# Reshaping a nanobody against a bacterial ABM domain

The target was a bacterial ABM domain-containing protein.

Target sequence: MDHVLIIHSVRDYAAWKQVFDEAAALRRRAGELSYQLLRDEHDANRVVHFSRWTSLAEARAFFESPGLEEIRRRAGVEAPEFNYLHGLEQGTL

Starting nanobody, numbered sequentially rather than by an antibody scheme: QLQLVESGGGLVQAGGSMRLSCAASRNFKDYDVGWHRQAPGKQRELVAKILFVLKDYADSVKGRFTISRDNTKNTVYLQMNSLKVEDTAVYYCAAYDYDGTKEYWGQGTQVTVSS

All structures and outcomes here were computed, not measured, with each effect inferred by comparing predicted interfaces.

## CDR2 and its neighbouring loops

Trial 1 made L51V+F52T in the nanobody's CDR2, where L51 touched target I71 and F52 lay against target E22 and A23. Predicted affinity fell sharply, and the starting design was kept. The variant could not be placed reliably on the target, perhaps because both smaller side chains offered less hydrophobic surface.

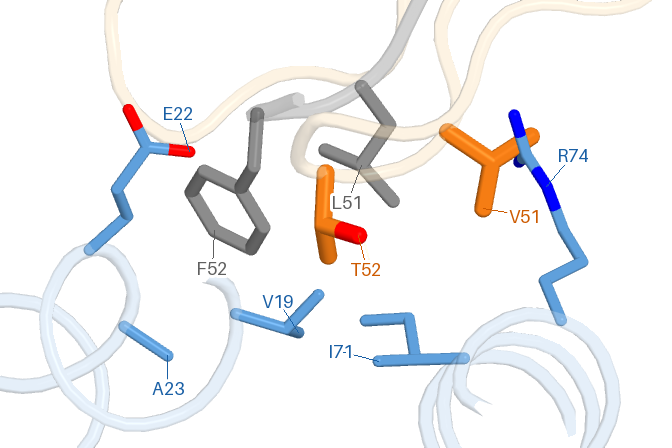
L51V+F52T overlaid on the earlier pose, with old side chains gray, new ones orange, and target residues including E22, A23 and I71 blue. Throughout, dashed lines are the polar contacts of just the one model drawn; the text counts only contacts that most of the models share.

Trial 2 tried L51F+Y98W. L51 met target I71, while Y98 in CDR3 touched target L26 and F62 and shared a backbone hydrogen bond with G67. The pair came out ahead in the prediction and became the best design so far. Both new rings kept those packing partners, and the G67 bond passed to binder D99. Larger aromatics may have covered this hydrophobic surface more fully.

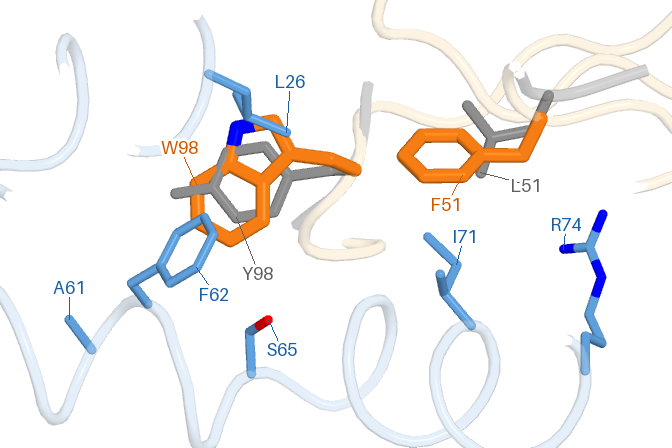
L51F+Y98W beside target L26, F62 and I71.

Trial 3 combined F28I+V53S. F28 in CDR1 had no lasting target contact; V53 touched target Q18 and hydrogen-bonded to E22 through its backbone. Predicted affinity rose, and both mutations were carried forward. S53 kept those contacts and added a side-chain hydrogen bond to E22, while binder F51 took over target V19 from binder L54. A hydroxyl suits a carboxylate partner, though F28I may also have contributed.

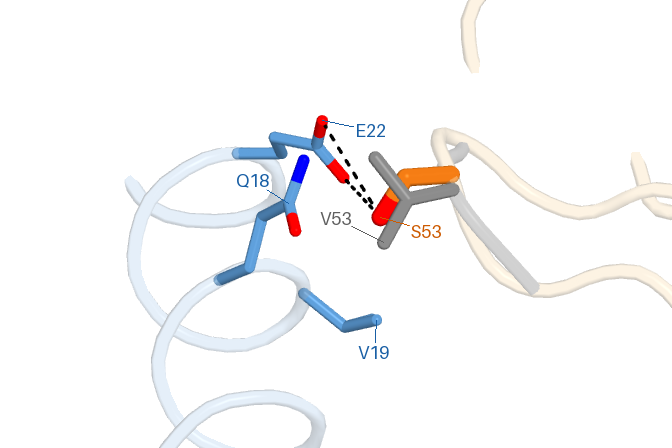
V53S with target Q18, V19 and E22.

Trial 4 made two reversions, S53V+W98Y. S53 engaged target Q18 and E22, and W98 now touched target L26, F62 and L68, with a backbone bond to L68. The variant was a much poorer predicted binder and was dropped. The side-chain bond to E22 and the packing against L68 disappeared, and target V19 passed back from F51 to L54. Any of these changes could have mattered.

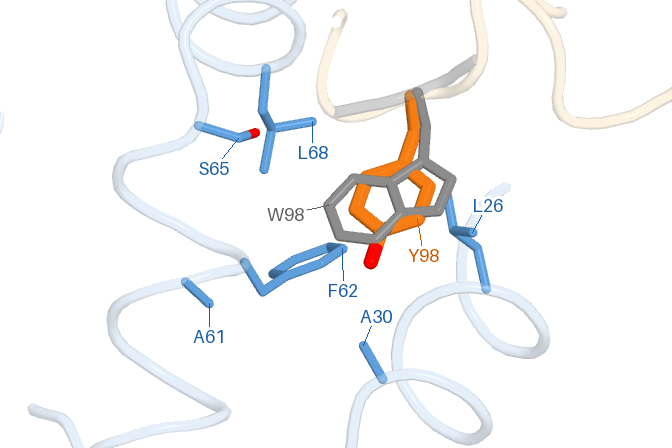
W98Y near target L26, F62 and L68.

Trial 5, F52T+D56L, replaced the ring lying on target E22 and A23 and an aspartate salt-bridged to target R74. It came out far behind in the prediction. T52 hydrogen-bonded to E22 but lost A23, and L56 touched R74 with no charge to pair with it. Binder K49 also lost its salt bridge to target E70. The new contacts probably could not repay the lost ring and ion pairs.

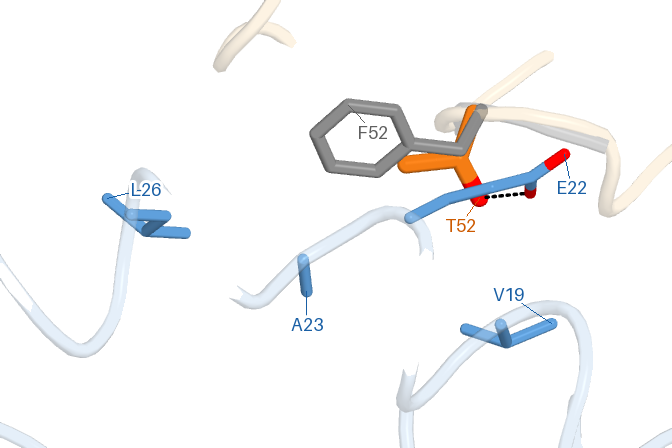
F52T alongside target V19, E22, A23 and L26.

## Around target R29, E22 and R74

Trial 6 introduced D30E+F51M. D30 in CDR1 touched target L26 and formed a salt bridge with R29; F51 spanned target V19 and I71. Predicted affinity was essentially unchanged, so neither mutation was adopted. E30 reproduced the aspartate's contacts, and M51 held I71 while binder L54 picked up V19. Preserving the charge at one site and a sizeable hydrophobic group at the other apparently sufficed.

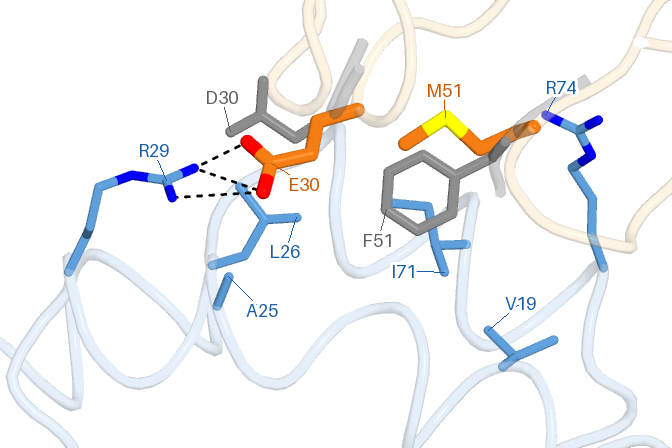
D30E+F51M with target V19, L26, R29 and I71.

Trial 7, S53R+D56E, lengthened the serine bonded to target E22 and the aspartate paired with target R74. The result was a poorer predicted binder. R53 hydrogen-bonded to target Q18 but lacked the side-chain bond to E22. E56 kept its salt bridge, yet brought its negative charge close to target E70. That repulsion and the lost bond were both plausible costs.

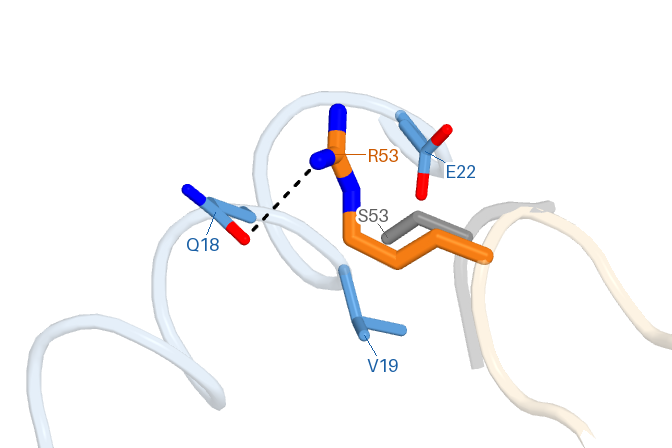
S53R beside target Q18, V19 and E22.

## The rings of CDR3 and CDR2

Trial 8 made D97T+W98H. D97 had no consistent target contact, whereas W98 rested against target L26, F62 and L68. This was a better predicted binder and became the best design so far. H98 kept L26, F62 and the backbone bond to L68, though it no longer packed against that residue, and T97 found no steady partner. The contacts did not explain the gain, and neither mutation could be credited alone.

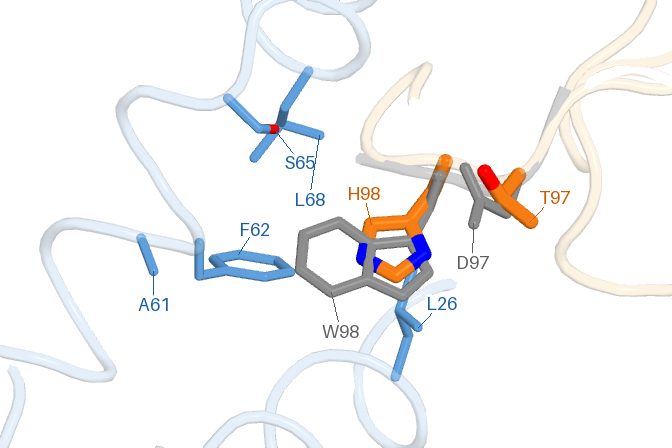
D97T+W98H with target L26, F62 and L68.

Trial 9 tested F52Y+S53Y, where F52 covered target E22 and A23 and S53 met target Q18 and E22. Predicted affinity fell steeply. Y52 kept the same partners, while Y53 touched target A15, Q18 and V19 and bonded to the backbone of A15, giving up the bonds to E22. Binder F51 also lost V19. Bulk at position 53 seemed the likelier problem, although it was not tested separately.

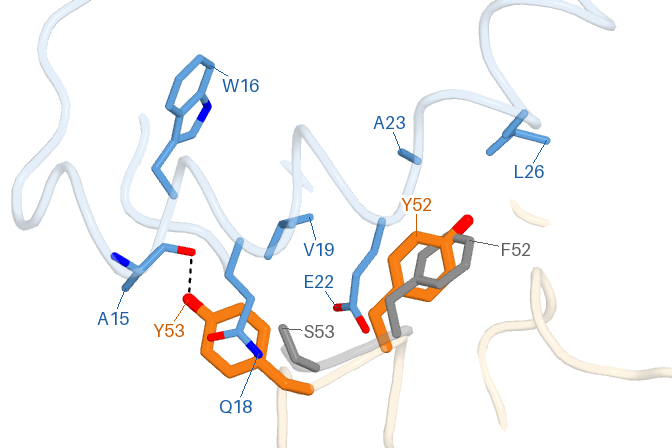
F52Y+S53Y among target A15, Q18, V19, E22 and A23.

Trial 10 paired F51L+H98F. F51 touched target V19 and I71, and H98 touched target L26 and F62 while bonding to the L68 backbone. The prediction put this variant far behind. F98 added packing against L68 and I71, but the CDR3 backbone bonds to target G67 and L68 were lost, and L51 did not reach V19. The extra hydrophobic contact may have come at the expense of backbone alignment.

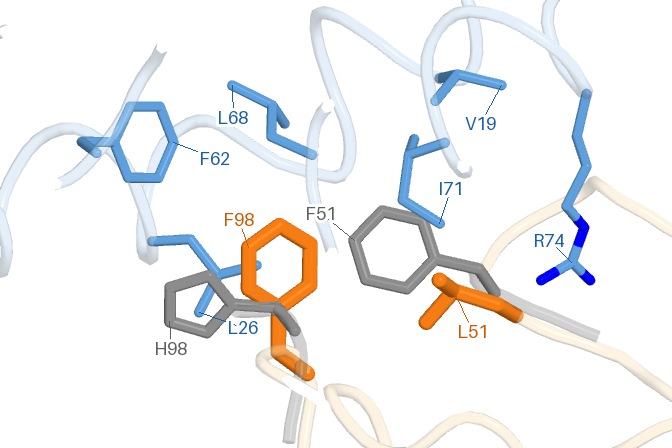
F51L+H98F near target V19, L26, F62, L68 and I71.

## Along the target from G67 to A75

Trial 11 made L54D+D99S. L54 lay against target R74 and A75, and D99 shared a backbone hydrogen bond with target G67. Predicted affinity fell a long way. No dependable binding arrangement emerged, so the new contacts were unknown. Even near an arginine, a charged aspartate may have been a costly substitute for leucine's nonpolar packing, though D99S could share the blame.

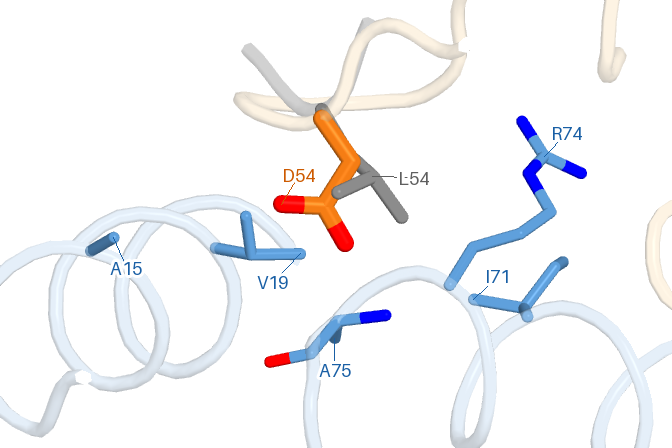
L54D superimposed on the earlier pose, with target V19, I71, R74 and A75.

In trial 12, I50D+L54V changed an isoleucine that only grazed target R74 and the leucine resting on R74 and A75. The variant was a far poorer predicted binder, and its position on the target was again uncertain. A charge at position 50 might have disturbed the loop's own packing, or the shorter valine might have fitted the target less well.

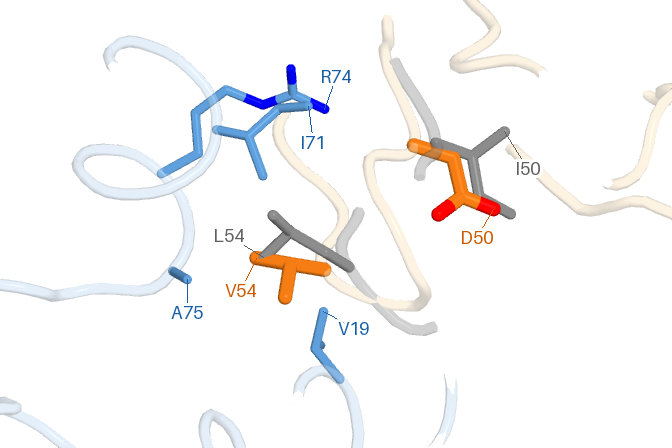
I50D+L54V laid over the earlier pose, near target I71, R74 and A75.

Trial 13, F51L+D56E, altered the ring spanning target V19 and I71 and the aspartate paired with target R74. It came out far behind in the prediction. E56 formed salt bridges with both R73 and R74 but also approached the target's acidic E70. L51 lost V19, and the CDR3 backbone bonds to target G67 and L68 vanished. An additional ion pair apparently could not offset those changes.

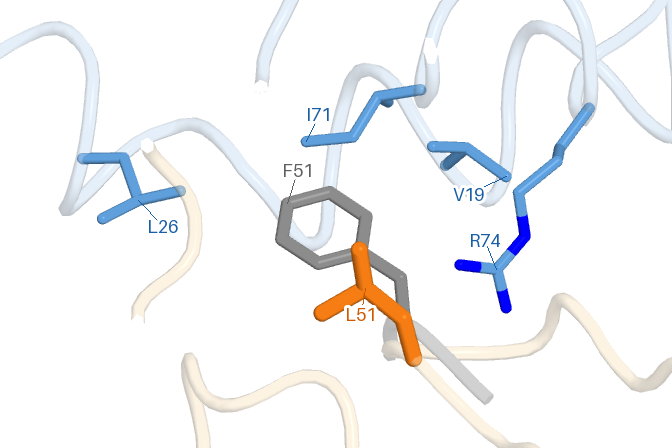
F51L with target V19, L26, I71 and R74.

## The L26 and F62 patch and its surroundings

Trial 14 tried F52H+D99W, where F52 covered target E22 and A23 and D99 bonded to the backbone of target G67. Predicted affinity fell. W99 reached target L26, A30 and F62, and binder H98 gained a hydrogen bond to target S65, but the G67 bond was gone and H52 lost A23. The original contacts were probably worth more than their replacements.

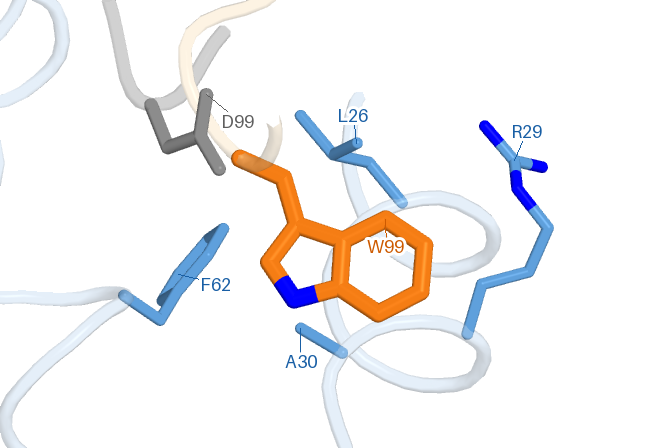
D99W with the old binder overlaid on the new pose, beside target L26, R29, A30 and F62.

Trial 15 restored two earlier residues with F51L+H98W. F51 had been touching target V19 and I71, and H98 target L26 and F62. This was a poorer predicted binder. W98 spread onto target G67 and L68 but lacked the backbone bond to L68. L51 held only I71, and binder K49 lost its salt bridge to target E70. Broader packing again seemed not to compensate for losses elsewhere.

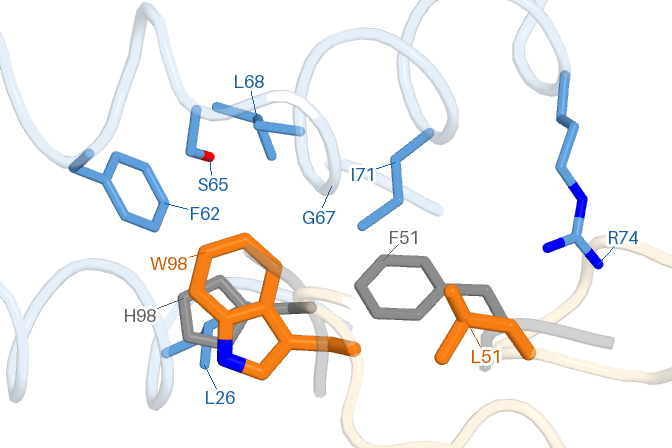
F51L+H98W among target L26, F62, G67, L68 and I71.

Trial 16 made Y96A+H98Y. Y96 had no persistent target contact, while H98 sat against target L26 and F62. The variant came out about level in the prediction and was not adopted. Y98 preserved both the packing and the backbone bond to target L68, suggesting that tyrosine could stand in for histidine here and that the ring at position 96 was dispensable.

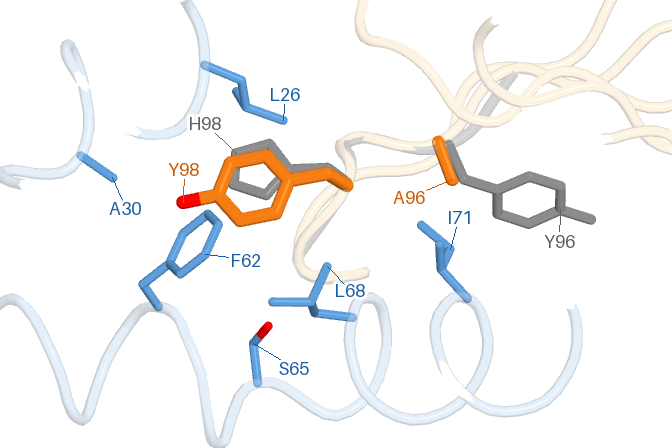
Y96A+H98Y with target L26, F62 and L68.

Trial 17 introduced F52R+S53Y, replacing the ring on target E22 and A23 and the serine beside target Q18 and E22. Predicted affinity fell heavily, and no trustworthy placement of the nanobody emerged. Arginine could in principle pair with E22, but a long charged side chain next to a bulky tyrosine may not have fitted against this helix.

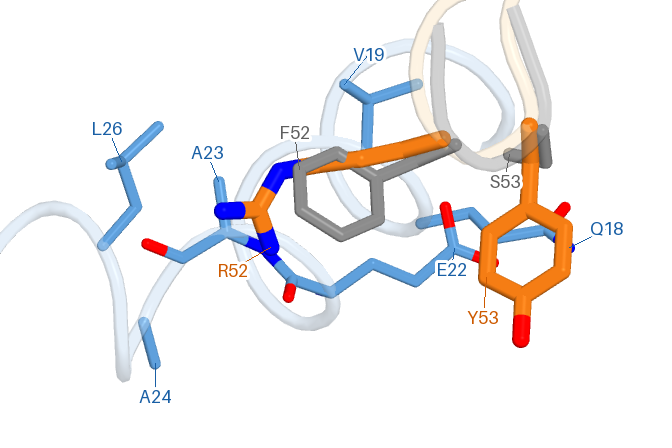
F52R+S53Y overlaid on the earlier pose, with target Q18, V19, E22 and A23.

Trial 18 combined F51L+H98Y, changing the ring on target V19 and I71 and the one on target L26 and F62. It came out behind in the prediction. Y98 added packing against target L68 and I71 but lost the backbone bond to L68, L51 missed V19, and binder K49 lost its salt bridge to target E70. Since H98Y had been tolerated alongside Y96A, F51L was the likelier cause.

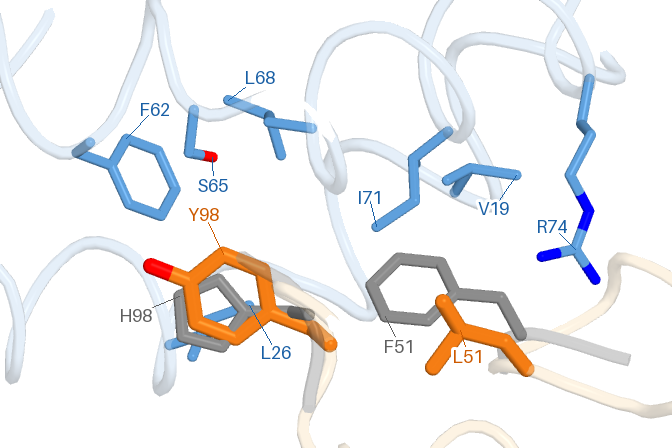
F51L+H98Y near target V19, L26, F62, L68 and I71.

## The whole interface

The best design overall came from trial 8. It carried F28I+L51F+V53S+D97T+Y98H and was a far better predicted binder than the starting nanobody, with a confidently modelled interface.

Final sequence: QLQLVESGGGLVQAGGSMRLSCAASRNIKDYDVGWHRQAPGKQRELVAKIFFSLKDYADSVKGRFTISRDNTKNTVYLQMNSLKVEDTAVYYCAAYTHDGTKEYWGQGTQVTVSS

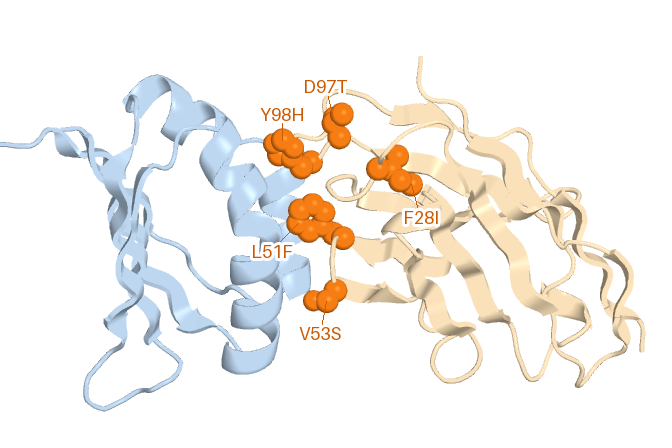
The final complex, with the target pale blue, the binder pale orange and side chains that differ from the start as orange spheres.

In CDR2, the predictions favored a large hydrophobic residue at binder position 51, where phenylalanine spanned target V19 and I71 and methionine was tolerated. They also favored phenylalanine at 52 against target E22 and A23, a small hydrogen-bonding serine at 53 for E22, and leucine at 54 against target R74 and A75. Aspartate at 56 paired with R74 without glutamate's approach to target E70. Binder D32 and K49 supplied further salt bridges but were never varied, and either acidic residue at 30 suited target R29.

In CDR3, the predictions favored a ring at 98 that covered target L26 and F62 while the loop's backbone stayed bonded to target G67 and L68. Histidine did this, as did tyrosine alongside Y96A.

Because mutations came in pairs, these preferences remain inferences. The predictions argued against leucine or valine at 51, polar replacements at 52, bulk at 53, shorter side chains at 54, and trading CDR3's backbone hydrogen bonds for extra hydrophobic contact.